The starting design was an antibody Fv modelled against a YueH-like family protein. It sat mainly on the target's C-terminal helix, with the heavy chain also reaching the N-terminal strand and the light chain a neighbouring helix.

Target: MKIRQSTSENYSARVFIYENKKEGFFVVSIPDLYWSLQINEDLYGEALTEHLVMHLFNVVDEEEAEVLALRITHWLQEV

Starting design: VH: QVQLVQSGAEVKKPGASVKVSCKAFGYTFTDKAIHWVRQAPGQGLEWVGWINPESGRTNYAQKFQGRVTMTRDTSISTAYMELSRLRSDDTAVYYCARTAETGDGWDIWGQGTMVTVSS VL: DIQMTQSPSSVSASVGDRVTIACRASESILRDVNWYQQRPGKAPQLLIYAASLLHSGVPSRFSGSGSGTDFTLTINSLQPEDFATYYCQQMYIGPSTFGGGTKLEIK

This is the structural model for those sequences.
Amino acid sequence: MKIRQSTSENYSARVFIYENKKEGFFVVSIPDLYWSLQINEDLYGEALTEHLVMHLFNVVDEEEAEVLALRITHWLQEV
Amino acid sequence: QVQLVQSGAEVKKPGASVKVSCKAFGYTFTDKAIHWVRQAPGQGLEWVGWINPESGRTNYAQKFQGRVTMTRDTSISTAYMELSRLRSDDTAVYYCARTAETGDGWDIWGQGTMVTVSS
Amino acid sequence: DIQMTQSPSSVSASVGDRVTIACRASESILRDVNWYQQRPGKAPQLLIYAASLLHSGVPSRFSGSGSGTDFTLTINSLQPEDFATYYCQQMYIGPSTFGGGTKLEIK
């Protein structure tokens, strides 16, 4: 499991990334935002980013959701 | 404190291979992907590929597929890029770079390694 | 592959000027654009990420804007150390691609 720090003008939060290679999924959890999402390994790139924005919009504004979604997408692409 | 240090300049003949090293200091080497980028004299930046230092997974630009091999040695925090069947248009400065802690862009770059391919 | 078209290819300006550099993506990339400064003989240095966010330690005279396909880097009150080549980069769709660069020269 990897821990990443996401900081912006409006928040600072740890992002916990769990990878299950055997079953082919990730779990991304941001406890400070009361947010968690399970992500199938088949979801990546722009499709993953769009998916993340739609789920993050509930806990941060649209601009922050896009930034955080891009950060998470880039972190997962390099796993 | 955080830095990437690359091996020295290389002069090669067409058809040879070159292996460039990139040693990481001041952070946990296995935590961040290493990207390789080249820049021909007077030209722009061209992405070559990346390696995940933890798993050894790689992804290469299509242009280099079949000629480039990226590896690493985690015991010495070093990434490598080997380019084979060199030709004169491979003459460039080769950079390694790591992804930022935030995943936003590439915040630490090596100093570059000049590879000259001439007959 | 996404093509990043950068303009102008070069610009001549004086200290204190305001300079704007444009970058256009061949398709929408949201805000996944980074900007780099490269001084002669040096490696690129990250300036801006996510189109508009300043990297740590970057002077506030640098700013970025844009979303979708059209992006700009602006340098307010140009300083002597700002004469360099500037590159945009997309990371939205693999492979990552760079603009052709904009060389900023002293008048």

In the sequential numbering of each chain, heavy-chain CDR-H3 lay along target Arg71, His74, Trp75 and Glu78, while CDR-H1 and CDR-H2 met target Lys2, Arg4 and the C-terminus. The light-chain loops covered target Val67, Leu70 and His74, along with the acidic Glu46, Glu63 and Glu66. All structures and effects on binding came from computation, not experiment. Each variant was compared with the template, the best design up to that point.

## Heavy-chain Arg57Gln

With heavy-chain Arg57Gln, the target was predicted to be held more weakly. This CDR-H2 arginine had hydrogen-bonded to the backbone of target Val79, the last residue. Glutamine is shorter and uncharged, and may have served the chain end less well, but the variant could not be placed reliably.

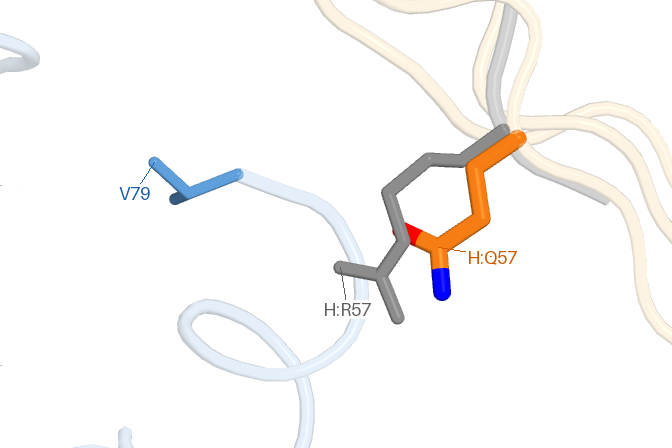
Heavy-chain Arg57Gln beside target Val79, with the old side chain gray, the new one orange and the target blue. Throughout, dashed lines are the polar contacts of just the one model drawn; the text goes by what most predictions agree on, which may be fewer bonds.

## Light-chain Arg31His

Light-chain Arg31His likely made the antibody a looser binder than the template, according to the model. The CDR-L1 arginine had formed salt bridges with target Glu63 and Glu66. A short, mostly neutral histidine would be unlikely to replace both, although its position remained uncertain.

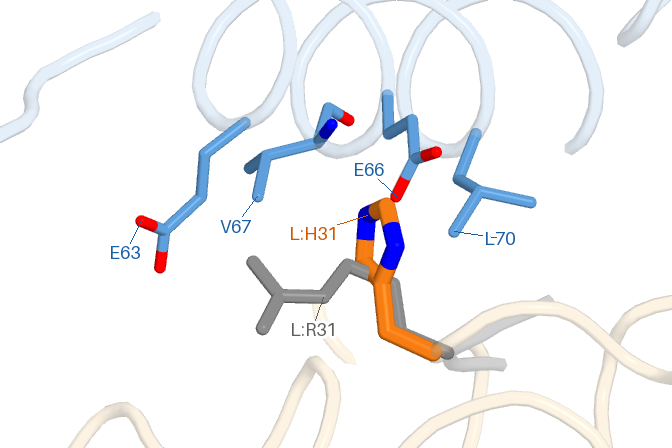
Light-chain Arg31His, laid onto the template's pose, with target Glu63, Glu66, Val67 and Leu70.

## Light-chain Arg31Lys

For light-chain Arg31Lys, the computed consequence was weaker binding. Lysine kept the positive charge but yielded no dependable structure. Charge alone therefore seemed insufficient: engaging both target Glu63 and Glu66 may have required arginine's broad guanidinium group.

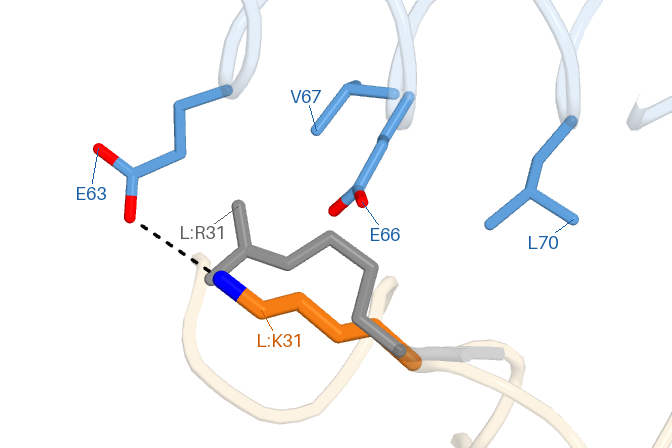
Light-chain Arg31Lys with target Glu63, Glu66, Val67 and Leu70.

## Light-chain Met91Val

Light-chain Met91Val was flagged for a predicted loss of affinity. The CDR-L3 methionine had rested against target His74. Valine is also hydrophobic, but short and branched, and perhaps could not reach the ring. The modelled complex was too uncertain to confirm this.

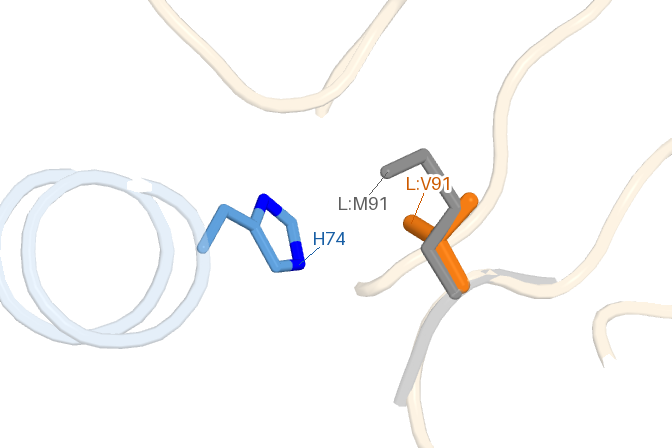
Light-chain Met91Val, laid onto the template's pose, with target His74.

## Heavy-chain Glu101Asn

The prediction for heavy-chain Glu101Asn was that binding went down. This CDR-H3 glutamate had bonded to target Trp75 through its backbone, which asparagine could also offer. No reliable arrangement emerged for the variant, and the contacts did not explain the loss.

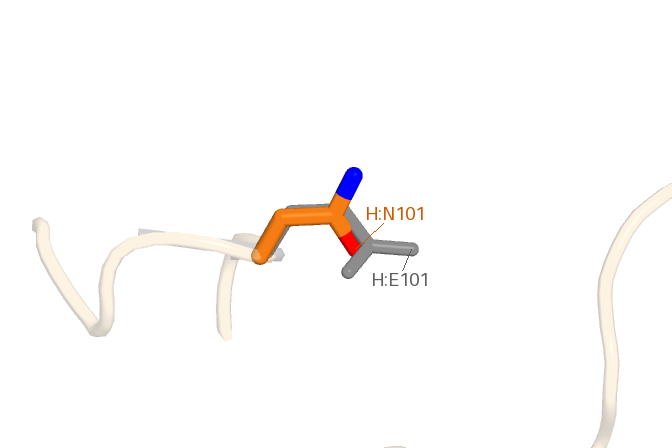
Heavy-chain Glu101Asn, with no target residue near enough to be drawn.

## Heavy-chain Asp104Gln

Had heavy-chain Asp104Gln been adopted, a weaker hold on the target would have been expected. The CDR-H3 aspartate had lain against target Arg71 and formed a salt bridge with it. Removing the charge plausibly accounted for the result, though the glutamine's contacts could not be established.

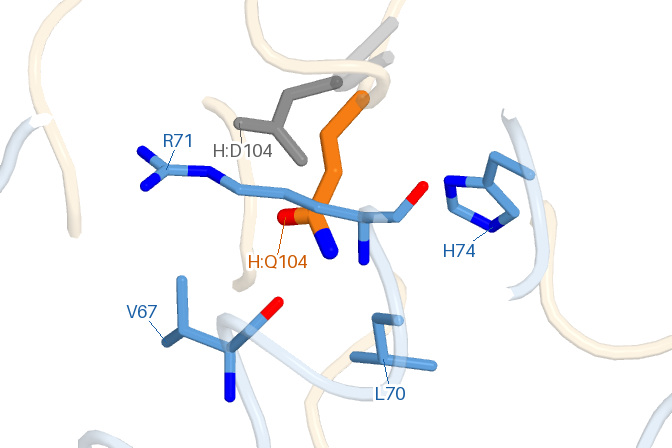
Heavy-chain Asp104Gln, overlaid on the template's pose, with target Val67, Leu70, Arg71 and His74.

## Heavy-chain Gly103Val

Heavy-chain Gly103Val was predicted to make a looser binder. The backbone of this CDR-H3 glycine had hydrogen-bonded to target His74. A branched side chain may have crowded that close approach or strained the loop, but no trustworthy structure was obtained. The starting design remained the template.

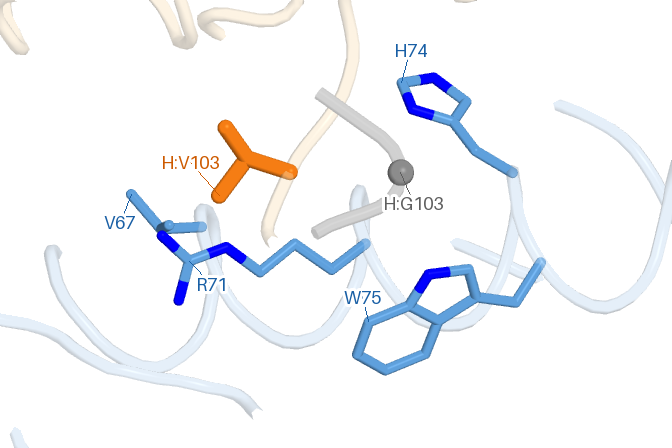
Heavy-chain Gly103Val, overlaid on the template's pose, with target Val67, Arg71, His74 and Trp75.

## Light-chain Tyr92Leu

For light-chain Tyr92Leu, the computed consequence was much stronger binding. The CDR-L3 tyrosine had touched target Glu46, Thr49 and Leu70. Leucine instead settled against target Gly45 and Glu46, and its backbone bonded to target Gln77.

Nearby, light-chain Leu30 gained contact with target Glu46 and Thr49, and light-chain Arg31 with target Leu70. Light-chain Tyr49 lost its hydrogen bond to target Arg71, and light-chain Ile93 its contact with target Glu46. The smaller side chain apparently let the light chain reseat itself. This variant became the template.

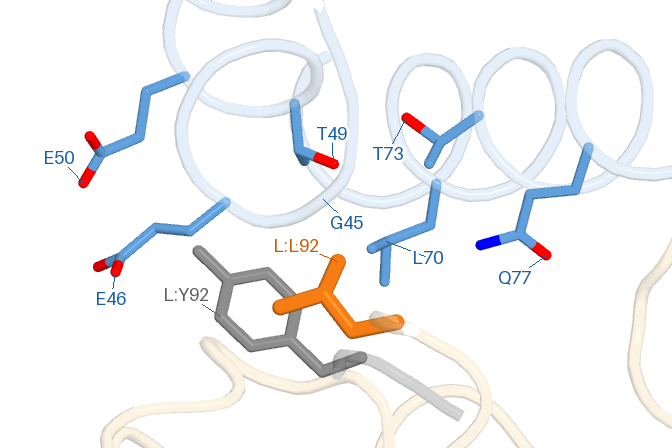
Light-chain Tyr92Leu with target Gly45, Glu46, Thr49, Leu70 and Gln77.

## Light-chain Met91Glu

Light-chain Met91Glu was flagged for a large loss of predicted affinity. In the new template, methionine lay against target His74 and its backbone bonded to target Gln77. The variant had no well-defined placement. Together with the valine result, this suggested a need for a long nonpolar side chain, with glutamate probably paying a cost for burying its charge.

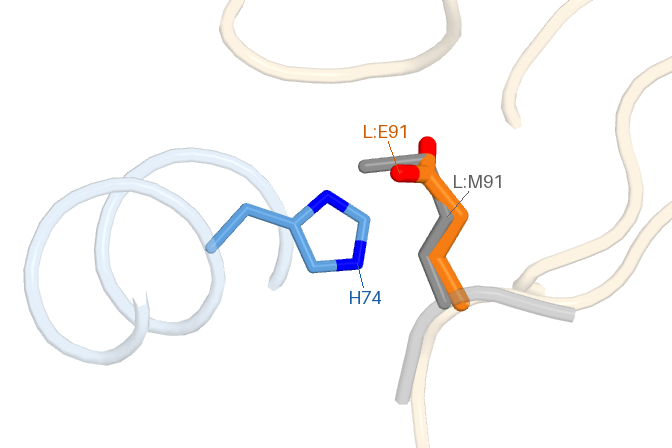
Light-chain Met91Glu with target His74.

## Heavy-chain Thr102Asp

The prediction for heavy-chain Thr102Asp was that binding went up. The CDR-H3 threonine had only grazed target Gln5, Arg71 and Trp75. Aspartate packed against target Arg71 and formed a salt bridge, turning a marginal contact into a complementary one. That seemed to outweigh the lost contact between light-chain Arg31 and target Leu70, and the change was carried forward.

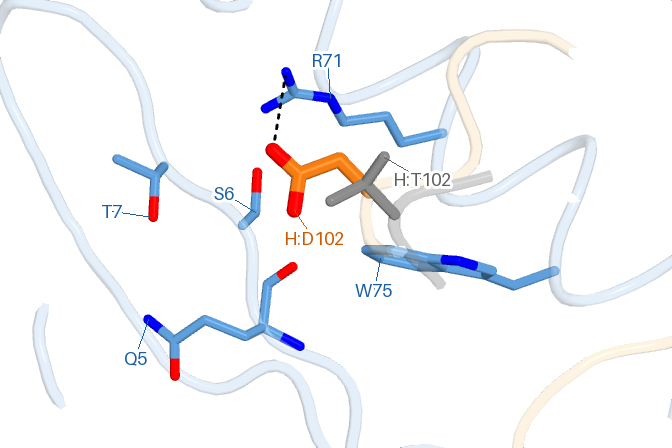
Heavy-chain Thr102Asp with target Gln5, Arg71 and Trp75.

## Heavy-chain Asp102His

With heavy-chain Asp102His, the target was predicted to be held far more weakly. Histidine hydrogen-bonded to the backbone of target Gln5 and touched target Ser6, Thr7 and Arg71, but gave up the salt bridge. Wider contact apparently did not make up for the missing charge.

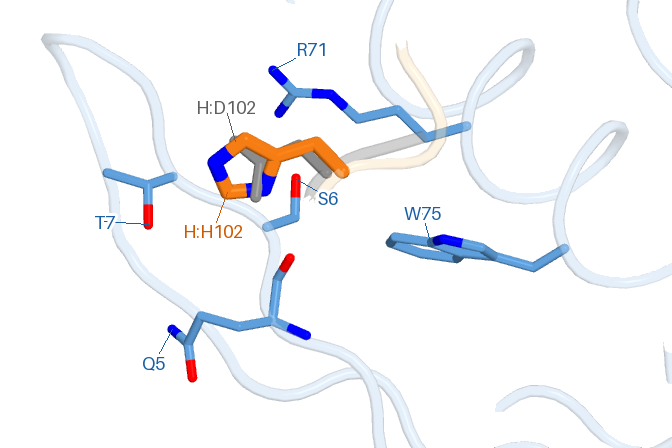
Heavy-chain Asp102His with target Gln5, Ser6, Thr7 and Arg71.

## Heavy-chain Asp102Tyr

Heavy-chain Asp102Tyr made the antibody a looser binder in the model. Tyrosine spread across target Gln5, Ser6, Thr7 and Arg71, hydrogen-bonding to the threonine. The salt bridge disappeared, as did the hydrogen bond from heavy-chain Thr99 to target Glu78. Both aromatic replacements thus suggested a preference for a small acid, and aspartate stayed.

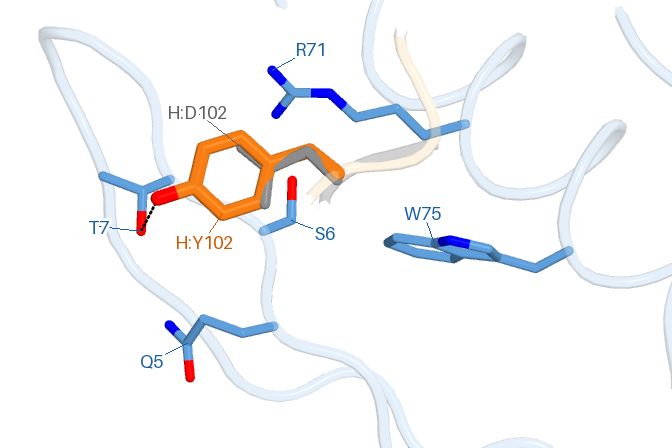
Heavy-chain Asp102Tyr with target Gln5, Ser6, Thr7 and Arg71.

## Light-chain Leu30Met

For light-chain Leu30Met, computed binding held about level. At this CDR-L1 position, leucine and methionine both rested on target Glu46, Thr49 and Glu50. Either nonpolar side chain seemed able to cover the carbon portions of these polar residues. The template kept leucine.

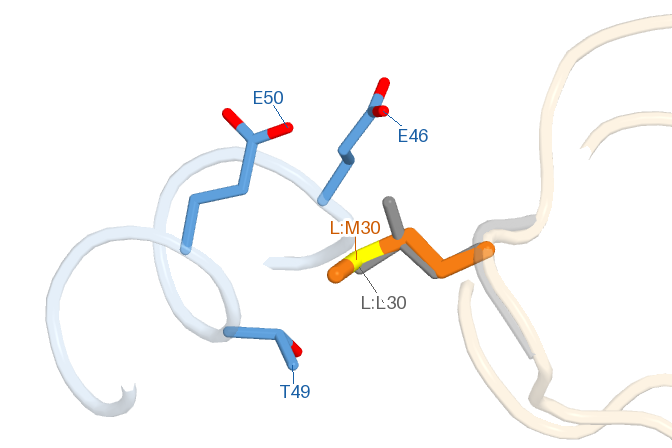
Light-chain Leu30Met with target Glu46, Thr49 and Glu50.

## Heavy-chain Gly103Tyr

Heavy-chain Gly103Tyr was flagged for a steep fall in predicted affinity. Tyrosine retained the backbone bond to target His74 and added packing against target His74, Trp75 and Glu78. However, heavy-chain Thr99 lost its hydrogen bond to target Glu78, and light-chain Asp32 its packing against target His74. As with valine, there seemed to be little room for bulk without disturbing the surroundings.

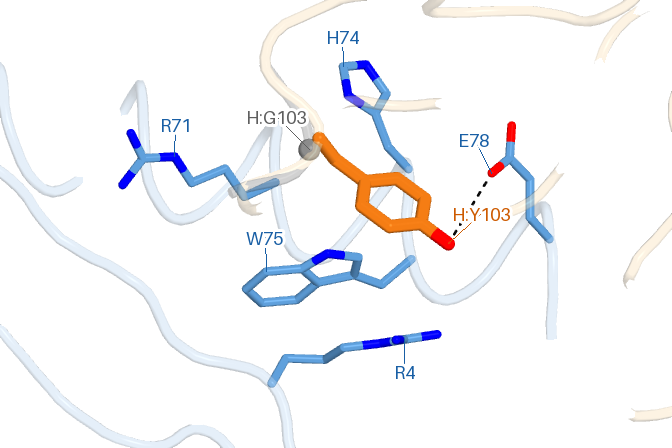
Heavy-chain Gly103Tyr with target His74, Trp75 and Glu78.

## Light-chain Ser28Asn

The prediction for light-chain Ser28Asn was that binding stayed essentially flat. Asparagine preserved the CDR-L1 serine's hydrogen bond to target Glu46 and added packing there, while light-chain Arg31 came to rest against target Glu63. Either small polar residue appeared adequate, and the change was not retained.

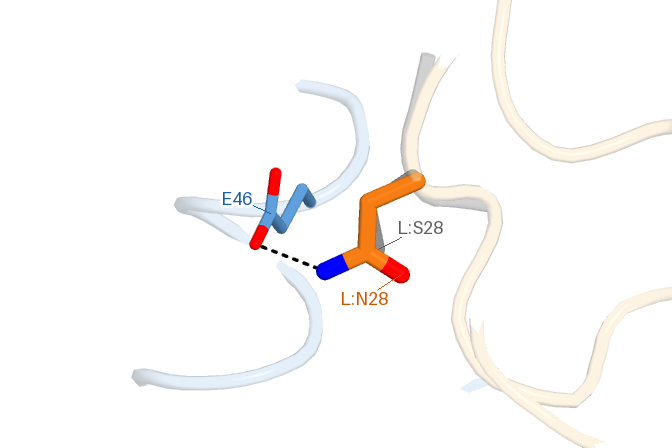
Light-chain Ser28Asn with target Glu46.

## Heavy-chain Asp31Tyr

Had heavy-chain Asp31Tyr been adopted, the predicted hold on the target would have weakened. The backbone at this CDR-H1 position bonded to target Arg4 before and after, so direct contacts left the result unexplained. Aspartate may have offered longer-range attraction to target Lys2 and Arg4.

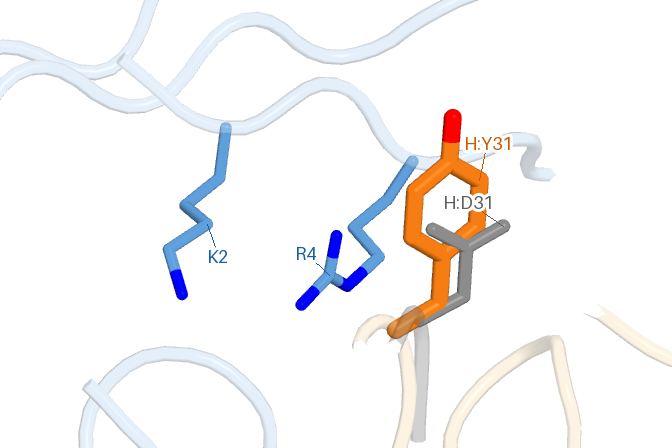
Heavy-chain Asp31Tyr with target Lys2 and Arg4.

## Heavy-chain Lys32Gln

Heavy-chain Lys32Gln was predicted to make a tighter binder than the template. The CDR-H1 lysine had put a positive charge close to target Arg4, and neutral glutamine replaced that probable repulsion with a hydrogen bond. The backbone of heavy-chain Glu101 also regained its bond to target Trp75, and light-chain Arg31 added packing against target Glu63. The change was kept.

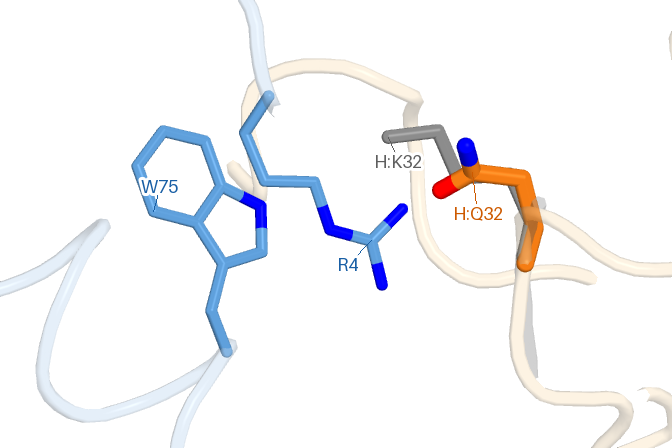
Heavy-chain Lys32Gln with target Arg4 and Trp75.

## The final design and the target's preferences

The best design combined light-chain Tyr92Leu with heavy-chain Lys32Gln/Thr102Asp. Its interface was modelled with confidence, and its predicted binding was far better than that of the starting design.

Final design: VH: QVQLVQSGAEVKKPGASVKVSCKAFGYTFTDQAIHWVRQAPGQGLEWVGWINPESGRTNYAQKFQGRVTMTRDTSISTAYMELSRLRSDDTAVYYCARTAEDGDGWDIWGQGTMVTVSS VL: DIQMTQSPSSVSASVGDRVTIACRASESILRDVNWYQQRPGKAPQLLIYAASLLHSGVPSRFSGSGSGTDFTLTINSLQPEDFATYYCQQMLIGPSTFGGGTKLEIK

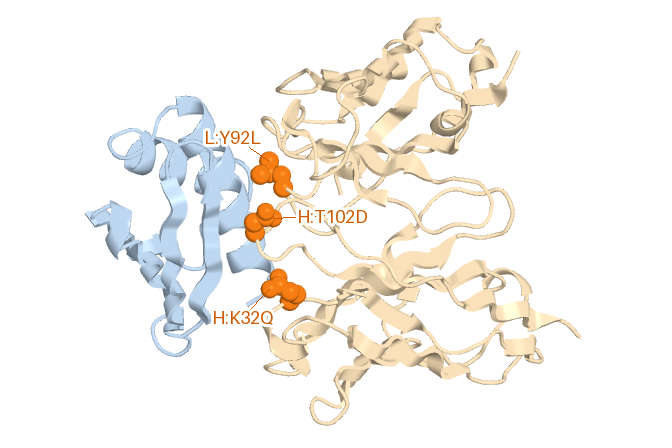
The final complex, with the target pale blue, the binder pale orange and the side chains that differ from the start as orange spheres.

The predictions favored matching the target's charges locally. Target Arg71 suited aspartates at heavy-chain 102 and 104, although only the latter's salt bridge appeared in the final model. Target Glu63 and Glu66 called for arginine at light-chain 31, and the target's C-terminus for arginine at heavy-chain 57. Near target Arg4, heavy-chain Asp31 and a neutral Gln32 were preferred.

They also favored nonpolar side chains of moderate size on the light chain: methionine at 91 against target His74, and leucine at 92 with leucine or methionine at 30 near target Glu46. In the heavy chain, Gly103 and Glu101 were best retained, and both variants that broke the bond from Thr99 to target Glu78 fared worse.

By these predictions, the features to avoid were a positive charge beside target Arg4, the removal of established salt bridges, a short or charged residue at light-chain 91, and bulky rings at light-chain 92 or heavy-chain 102 and 103, even where they touched more of the target.